# Editing a nanobody against a DUF2442 domain

The target is a DUF2442 domain-containing protein from an unclassified Lacihabitans.

Target sequence: MLKINKIINIEPFQITGIFNDGQIKKLDIFPIIQNHIHHKGVKNLLNESVFNNAQLGVFGEIFWSKIVESNDNHLMDYDISPEYFYNNGENVDS

Starting nanobody, numbered sequentially like the target: QVQLVESGGGLVQAEGSLRLSCLVSGDLFRSNALGWYRQAPGKQREFVARIDSGGNPDYADSVRGRFTISKDNSKKTLYLQMGSLQPEDTAVYYCRLYYAWSYWGQGTQVTVSS

Predicted starting complex, target first:
């Protein structure tokens, strides 16, 4: 199962991670935020102090804790899957 | 736009079985992980099972050995076979597509009577 093993750099609005297959990928999160800006709370990721709080989840995803609001007005995490990150990130050590 | 539609929920007696389905529209089904979550009244939504794009499953400890996640790529349908159901499994069950944004279904109610 594809996973991010470690976040090695967070630089608004890019994240670099090492995957469980040894690949190092860098993903530009800014266009992803823009494409989802209509969801309540996603614009909070444009605050650099919030963006810098990115965390690694138990399934190898990148997430930000409790910054998105569900239709029920519950706070939820915003996350980006490791598969998306791997497939859309740039190779760093090529 | 991706849409997820759950079905197969209902009322079942304890020790019974139920199969949930989740139909996924669009082109994201084959290449991404999918999962099932559940939420009982007054509780937070919790992880149940996940299957990666290659078909490798993972389960919450509370359901391991009783539930089986699977998918049919040709039908773009995710399944959850639930066996040995207990009243504690009563919840709304949601399917999830993992991508650059998690897509969720509307949920299907499962009620297990004693």
């Amino acid at each position: 199962m594809l996973k991010i093993n470690k976040i090695i750099n967070i630089e608004p609005f890019q994240i670099t991670g090492i995957f469980n297959d040894g690949q190092i990928k860098k993903l530009d999160i800014f266009p992803i935020i823009q494409n989802h800006i209509h969801h309540k709370g996603v614009k909070n990721l444009l605050n650099e102090s919030v963006f810098n709080n990115a965390q690694l989840g138990v399934f190898g995803e990148i997430f930000w804790s409790k910054i998105v609001e569900s239709n029920d007005n519950h706070l939820m995490d915003y996350d980006i899957s490791p598969e998306y990150f791997y497939n859309n990130g740039e190779n760093v050590d090529s | 736009q991706v849409q997820l539609v759950e079905s197969g929920g209902g009322l079942v007696q304890a020790e019974g079985s139920l199969r949930l389905s989740c139909l996924v529209s669009g082109d994201l089904f084959r290449s991404n992980a999918l999962g099932w979550y559940r939420q009982a009244p007054g509780k937070q939504r919790e992880f149940v099972a996940r299957i990666d794009s290659g078909g490798n499953p993972d389960y919450a400890d509370s359901v391991r050995g009783r539930f089986t996640i699977s998918k049919d790529n040709s039908k773009k349908t995710l399944y959850l076979q639930m066996g040995s159901l207990q009243p504690e499994d009563t919840a709304v069950y949601y399917c999830r597509l993992y991508y650059a944004w998690s897509y969720w279904g509307q949920g299907t109610q499962v009620t297990v009577s004693s």

Every structure and binding verdict here comes from computation rather than experiment.

## The loops facing target Ser81 to Tyr84

How does Y99F stack up against the starting design, whose CDR3 Tyr99 hydrogen-bonds through its backbone to target Ser81 and rests on Tyr84?

Behind it in predicted binding, with no reliable pose. Only a hydroxyl is removed, and the old contacts do not explain its importance here.

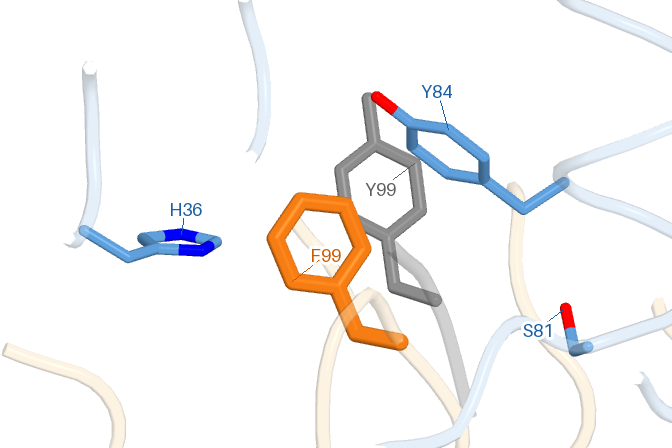
Y99F beside target His36, Ser81 and Tyr84, with the old side chain gray, the new one orange and target residues blue. These views use one predicted model apiece and draw its polar contacts as dashes; the text goes by what most predictions agree on, which may be fewer bonds.

Does S31N, at a CDR1 serine that grazes target Glu83, leave less affinity than the incumbent, the best design so far?

No, predicted affinity is about the same. Asn31 also just brushes Glu83, suggesting a peripheral position.

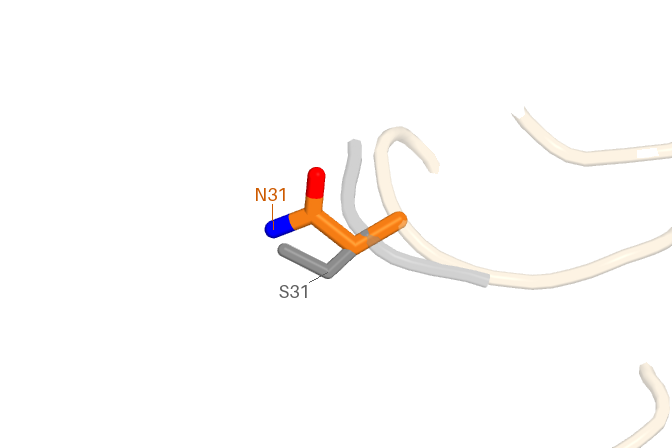
S31N, with no target residue near enough to draw.

What do D52V, R96I, Y99M and A100W together do to the interaction? In CDR2, Asp52 touches target Met1. In CDR3, Arg96 forms a salt bridge with target Asp79, while Tyr99 and Ala100 rest on Tyr84 and bond through their backbones to Ser81 and Tyr78, respectively.

They greatly loosen the modelled interaction, leaving no dependable pose. Tryptophan may crowd alanine's space, but no single edit can be blamed.

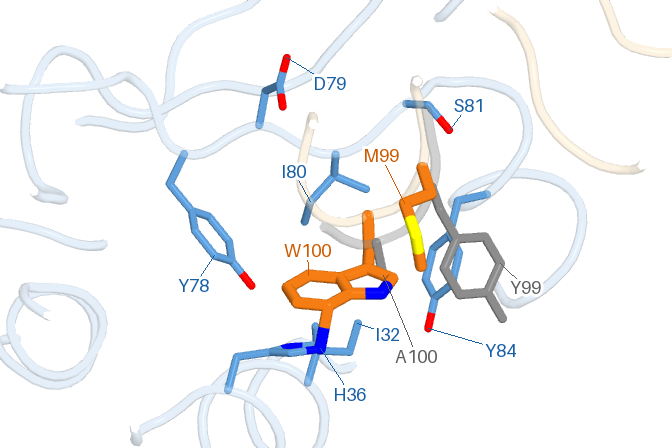
A100W and Y99M amid target Ile32, His36, Tyr78 to Ser81 and Tyr84.

## CDR2 and target Phe59

Gain, loss or no change from D58Y, where CDR2's Asp58 only skims target Met1 and Phe59?

A predicted gain, and this variant becomes the incumbent. Tyr58 lies against Phe59, whose nonpolar ring probably suits an aromatic neighbor better than a charged one.

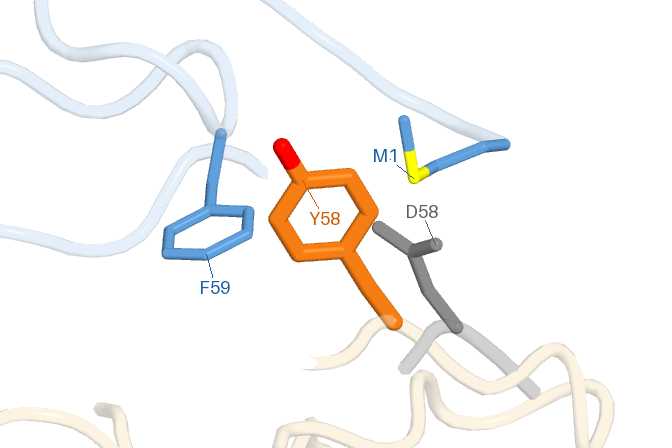
D58Y near target Met1 and Phe59.

How does R50K compare with the incumbent, in which CDR2's Arg50 leans on target Phe59?

It falls behind in predicted binding. Lys50 hardly reaches Phe59 or Glu83, and binder Tyr58 leaves Phe59 for target Met1, touching it and bonding to its backbone. The charge is unchanged, so arginine's flat guanidinium group may be what suits the ring.

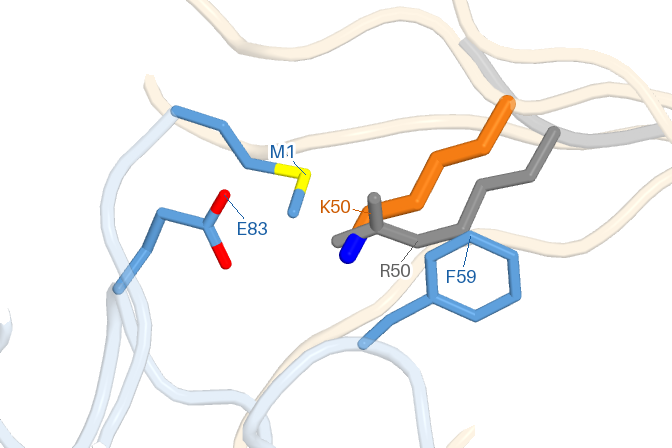
R50K with target Met1, Phe59 and Glu83.

## Around target Asp79 and Glu83

Does S102N retain less affinity, given that CDR3's Ser102 hydrogen-bonds to target Asp79?

No, it is predicted to retain about as much. Asn102 bonds to the backbone of target Asp77 instead, apparently an even trade. The incumbent keeps its serine.

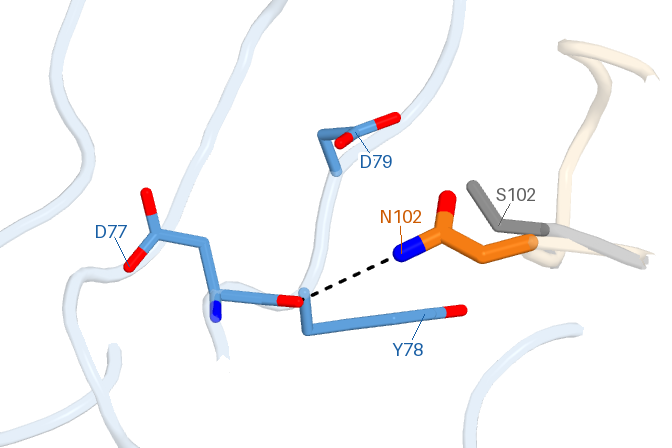
S102N beside target Asp77, Tyr78 and Asp79.

What does A33N do to the interaction, at a CDR1 alanine in faint contact with target Glu83?

It loosens the predicted interaction. Asn33 is just as faintly in touch with Glu83, so in this setting its amide may take up room without finding a partner.

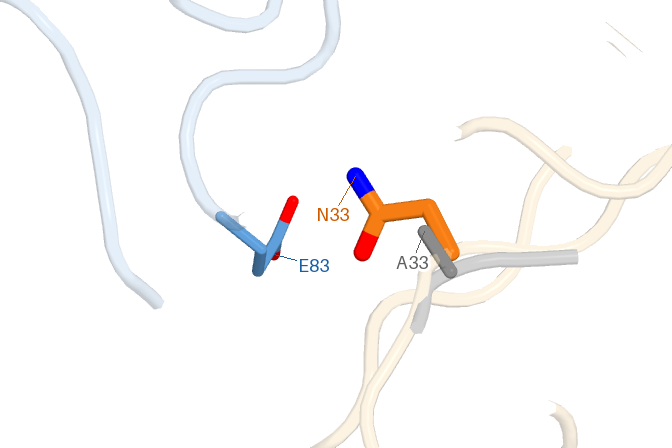
A33N near target Glu83.

Gain, loss or no change from S102L, which replaces the binder serine bonded to target Asp79?

A predicted loss. Leu102 settles against target His36 and His39, and binder Tyr58 picks up target Met1, but the Asp79 bond disappears. Nonpolar contact seems a poor substitute for it.

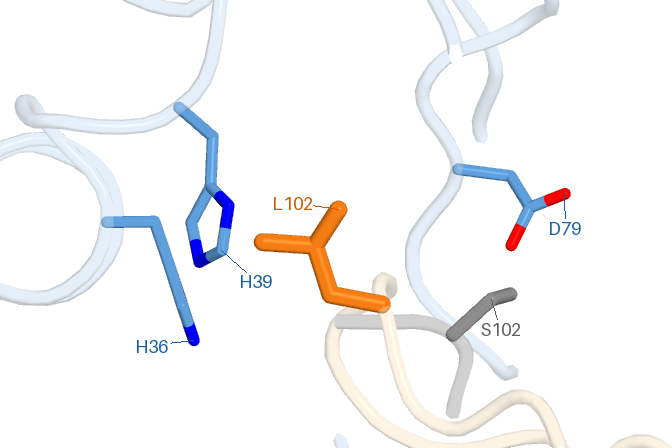
S102L with target His36, His39 and Asp79.

## The Phe59 patch and the CDR3 tip

Where does Y58F stand against the incumbent, whose Tyr58 sits against target Phe59?

Roughly level in predicted binding, so tyrosine stays. Phe58 makes the same contact, suggesting that the ring matters more than the hydroxyl.

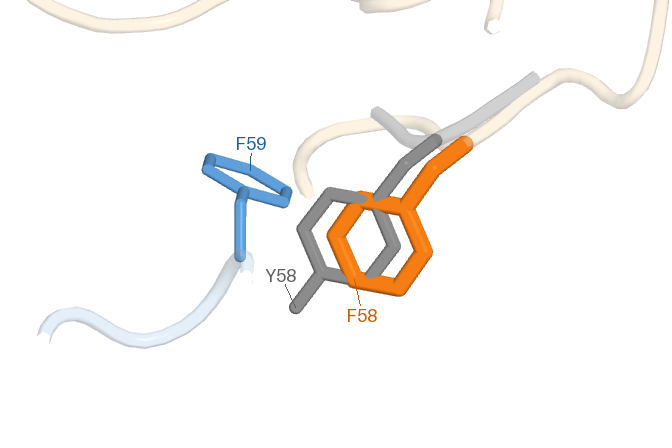
Y58F beside target Phe59.

Is less affinity left after R50S replaces the binder arginine lying against target Phe59?

Yes, far less is predicted, and no trustworthy pose emerges. Serine is presumably too short to cover the ring. As with lysine, the result points to a need for arginine's reach and shape.

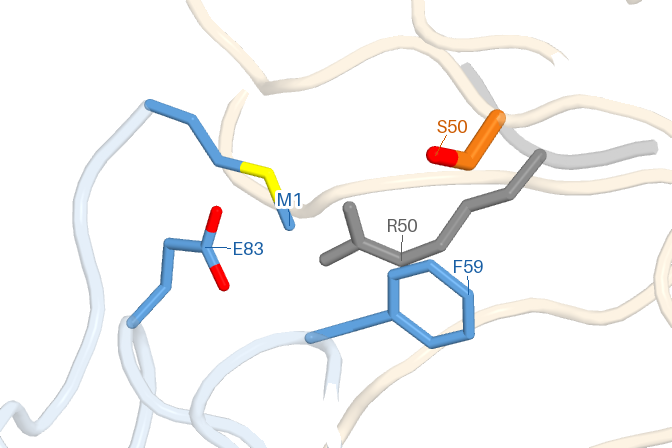
R50S with target Met1, Phe59 and Glu83.

What does Y99I do to the interaction, where binder Tyr99 pairs backbones with target Ser81 and contacts Tyr84?

It loosens the modelled interaction sharply, and the pose becomes uncertain. Together with Y99F, this suggests that the loop, with its present neighbors, depends on tyrosine.

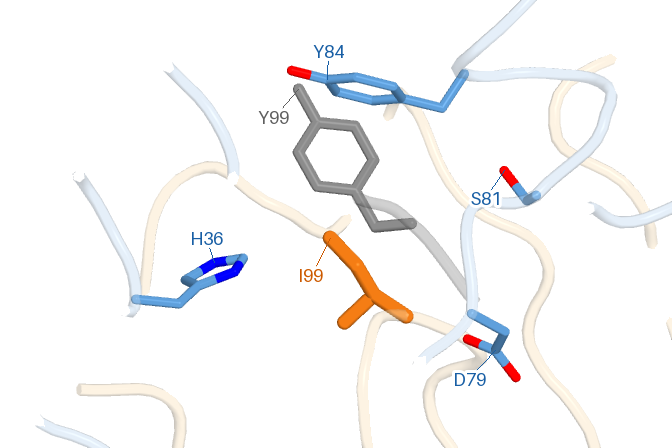
Y99I among target His36, Asp79, Ser81 and Tyr84.

Gain, loss or no change from combining P57T, Y98M, A100D and W101M? CDR2's Pro57 has no lasting target contact. In CDR3, Tyr98 grazes target Asp79 and Ser81, Ala100 touches Tyr84 and bonds through its backbone to Tyr78, and Trp101 covers His36, His39, Val42 and Tyr78.

A large predicted gain, and all four edits carry forward. Thr57 stays clear of the target, while Met98 fits against target Glu61, Asp79 and Ser81. Asp100 keeps alanine's contacts and adds packing and a hydrogen bond with His36. Met101 keeps all of tryptophan's partners except Val42. Backbone bonds also appear from binder Tyr99 to Ser81 and from Ser102 to Asp79. Flexible methionines and a polar partner for histidine may seat the loop more closely, though this round isolates none of them.

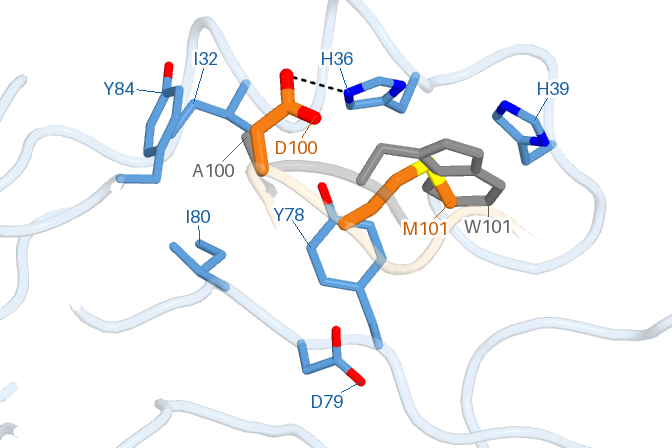
A100D and W101M amid target Ile32, His36, His39, Tyr78 to Ile80 and Tyr84.

## CDR1 and CDR3 along target Asp79 to Asn87

How does N32G measure up to the incumbent, whose CDR1 Asn32 brushes target Ser81 and Glu83?

Ahead of it in predicted binding, so the edit is kept. Gly32 makes no stable target contact, but binder Tyr99 now reaches Glu83. Removing the side chain may give the neighboring loop room to settle.

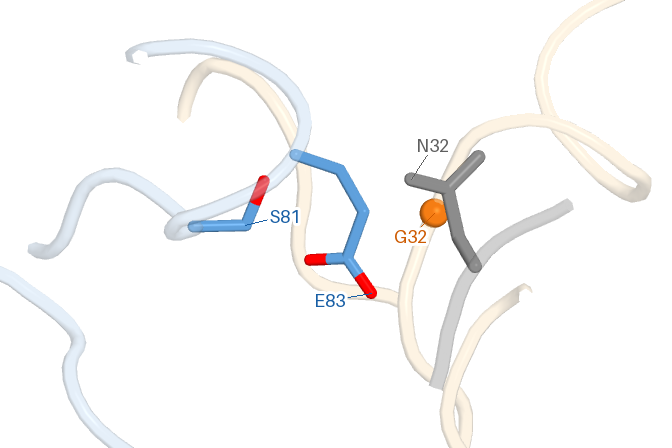
N32G near target Ser81 and Glu83.

Does a variant with A33N, R96N and Y99I retain less affinity than the incumbent? Binder Ala33 skims target Glu83, and Arg96 forms a salt bridge with Asp79. Tyr99 bonds to target Ser81 through its backbone, touches Glu83 and Tyr84, and hydrogen-bonds to Asn87.

No, it is predicted to hold more, and it becomes the incumbent. Asn33 now presses against Glu83 and hydrogen-bonds to it, while Asn96 loses touch with the target. Ile99 keeps the Ser81 bonds and Tyr84 contact but gives up Glu83 and Asn87. Binder Met98 gains target Ile80, and binder Tyr103 bonds to His36.

A33N and Y99I each lost ground alone in an earlier design, so their effects appear to depend on their surroundings. Perhaps the smaller residue at 99 leaves Glu83 open to Asn33, but credit cannot be divided among the three.

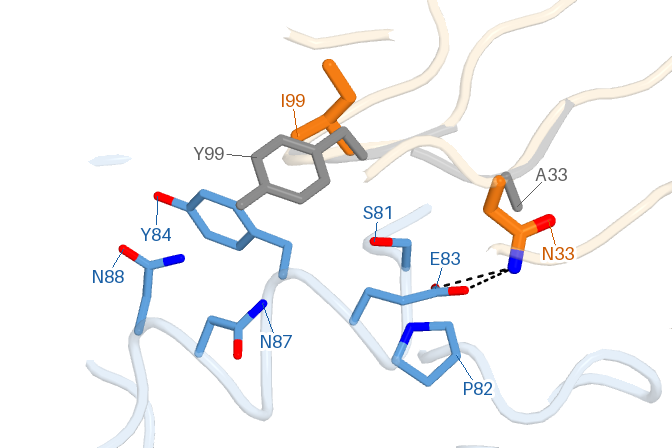
Y99I and A33N with target Ser81 to Tyr84, Asn87 and Asn88.

What does N33Y do to the interaction, with binder Asn33 now touching and hydrogen-bonding to target Glu83?

It loosens the predicted interaction. Tyr33 spreads over target Met1, Pro82 and Glu83 and bonds to the Leu2 backbone, but the hydrogen bond to Glu83 goes. Binder Ser53 also stops packing against Glu83, and Tyr103 loses its His36 bond. The bulky ring may push its neighbors out of place.

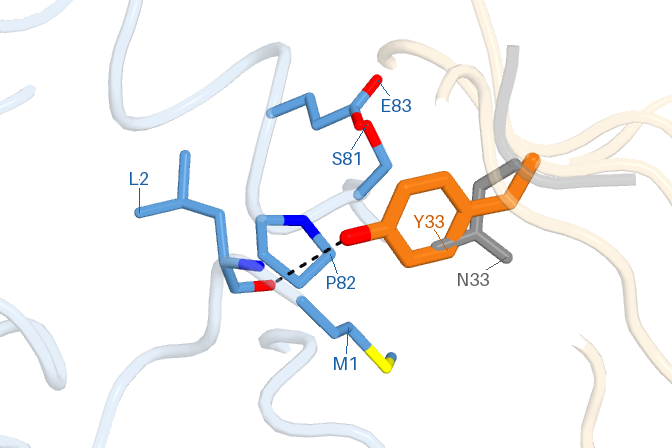
N33Y among target Met1, Leu2 and Ser81 to Glu83.

Gain, loss or no change from S102R, where binder Ser102 holds target Asp79 through both side chain and backbone?

A large predicted loss. Arg102 lies against Asp79 and forms a salt bridge, and binder Met101 gains target Val68. However, serine's hydrogen bonds vanish, along with packing from binder Asn33 to Glu83 and Arg45 to Met76, and Ser53's backbone bond to Glu83. The long side chain probably shifts the whole fit despite its complementary charge.

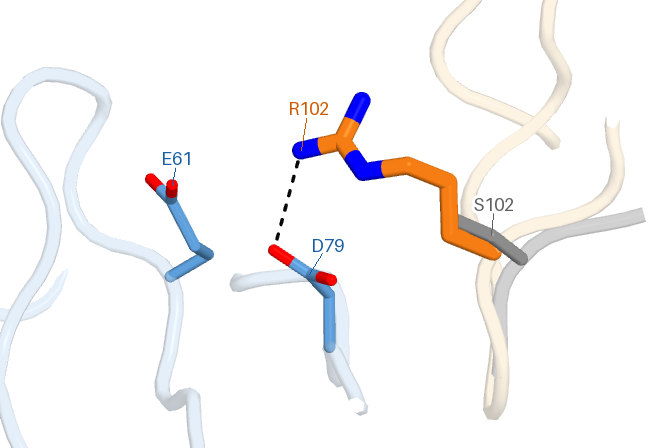
S102R beside target Glu61 and Asp79.

## What this target wants from a binder

The best design carries N32G, A33N, P57T, D58Y, R96N, Y98M, Y99I, A100D and W101M. It has a confidently modelled interface and is predicted to bind far better than the start.

Final sequence: QVQLVESGGGLVQAEGSLRLSCLVSGDLFRSGNLGWYRQAPGKQREFVARIDSGGNTYYADSVRGRFTISKDNSKKTLYLQMGSLQPEDTAVYYCNLMIDMSYWGQGTQVTVSS

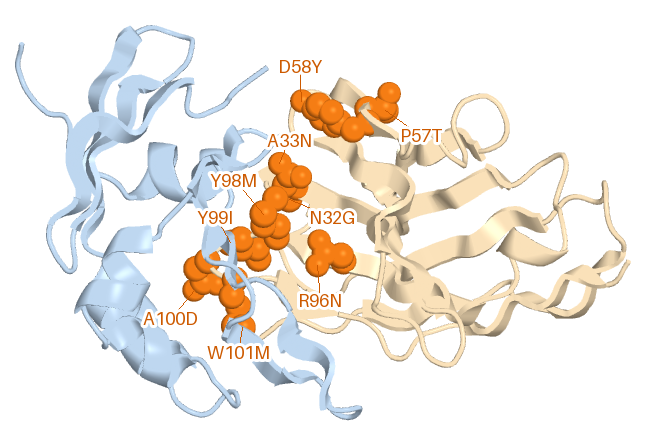
The final complex, with the target pale blue, the binder pale orange and side chains changed from the start as orange spheres.

The predictions favor a CDR3 whose backbone, at positions 99 to 102, bonds to target Tyr78, Asp79 and Ser81. Its favored side chains, supported only as groups, are flexible methionines at 98 and 101, isoleucine at 99 against target Tyr84, and aspartate at 100 for His36. Position 102 suits a small polar residue, with leucine and arginine disfavored.

Around target Phe59, the predictions favor binder Arg50 and an aromatic ring at 58, alongside framework Phe47. Lysine and serine are best avoided at 50. Near target Glu83, they favor glycine at binder position 32 and, in the final setting, asparagine rather than tyrosine at 33, with Ser53 adding hydrogen bonds. Asn33 and Ile99 are favored only with their accompanying edits, and neither a new salt bridge nor broader contact ensures better predicted binding.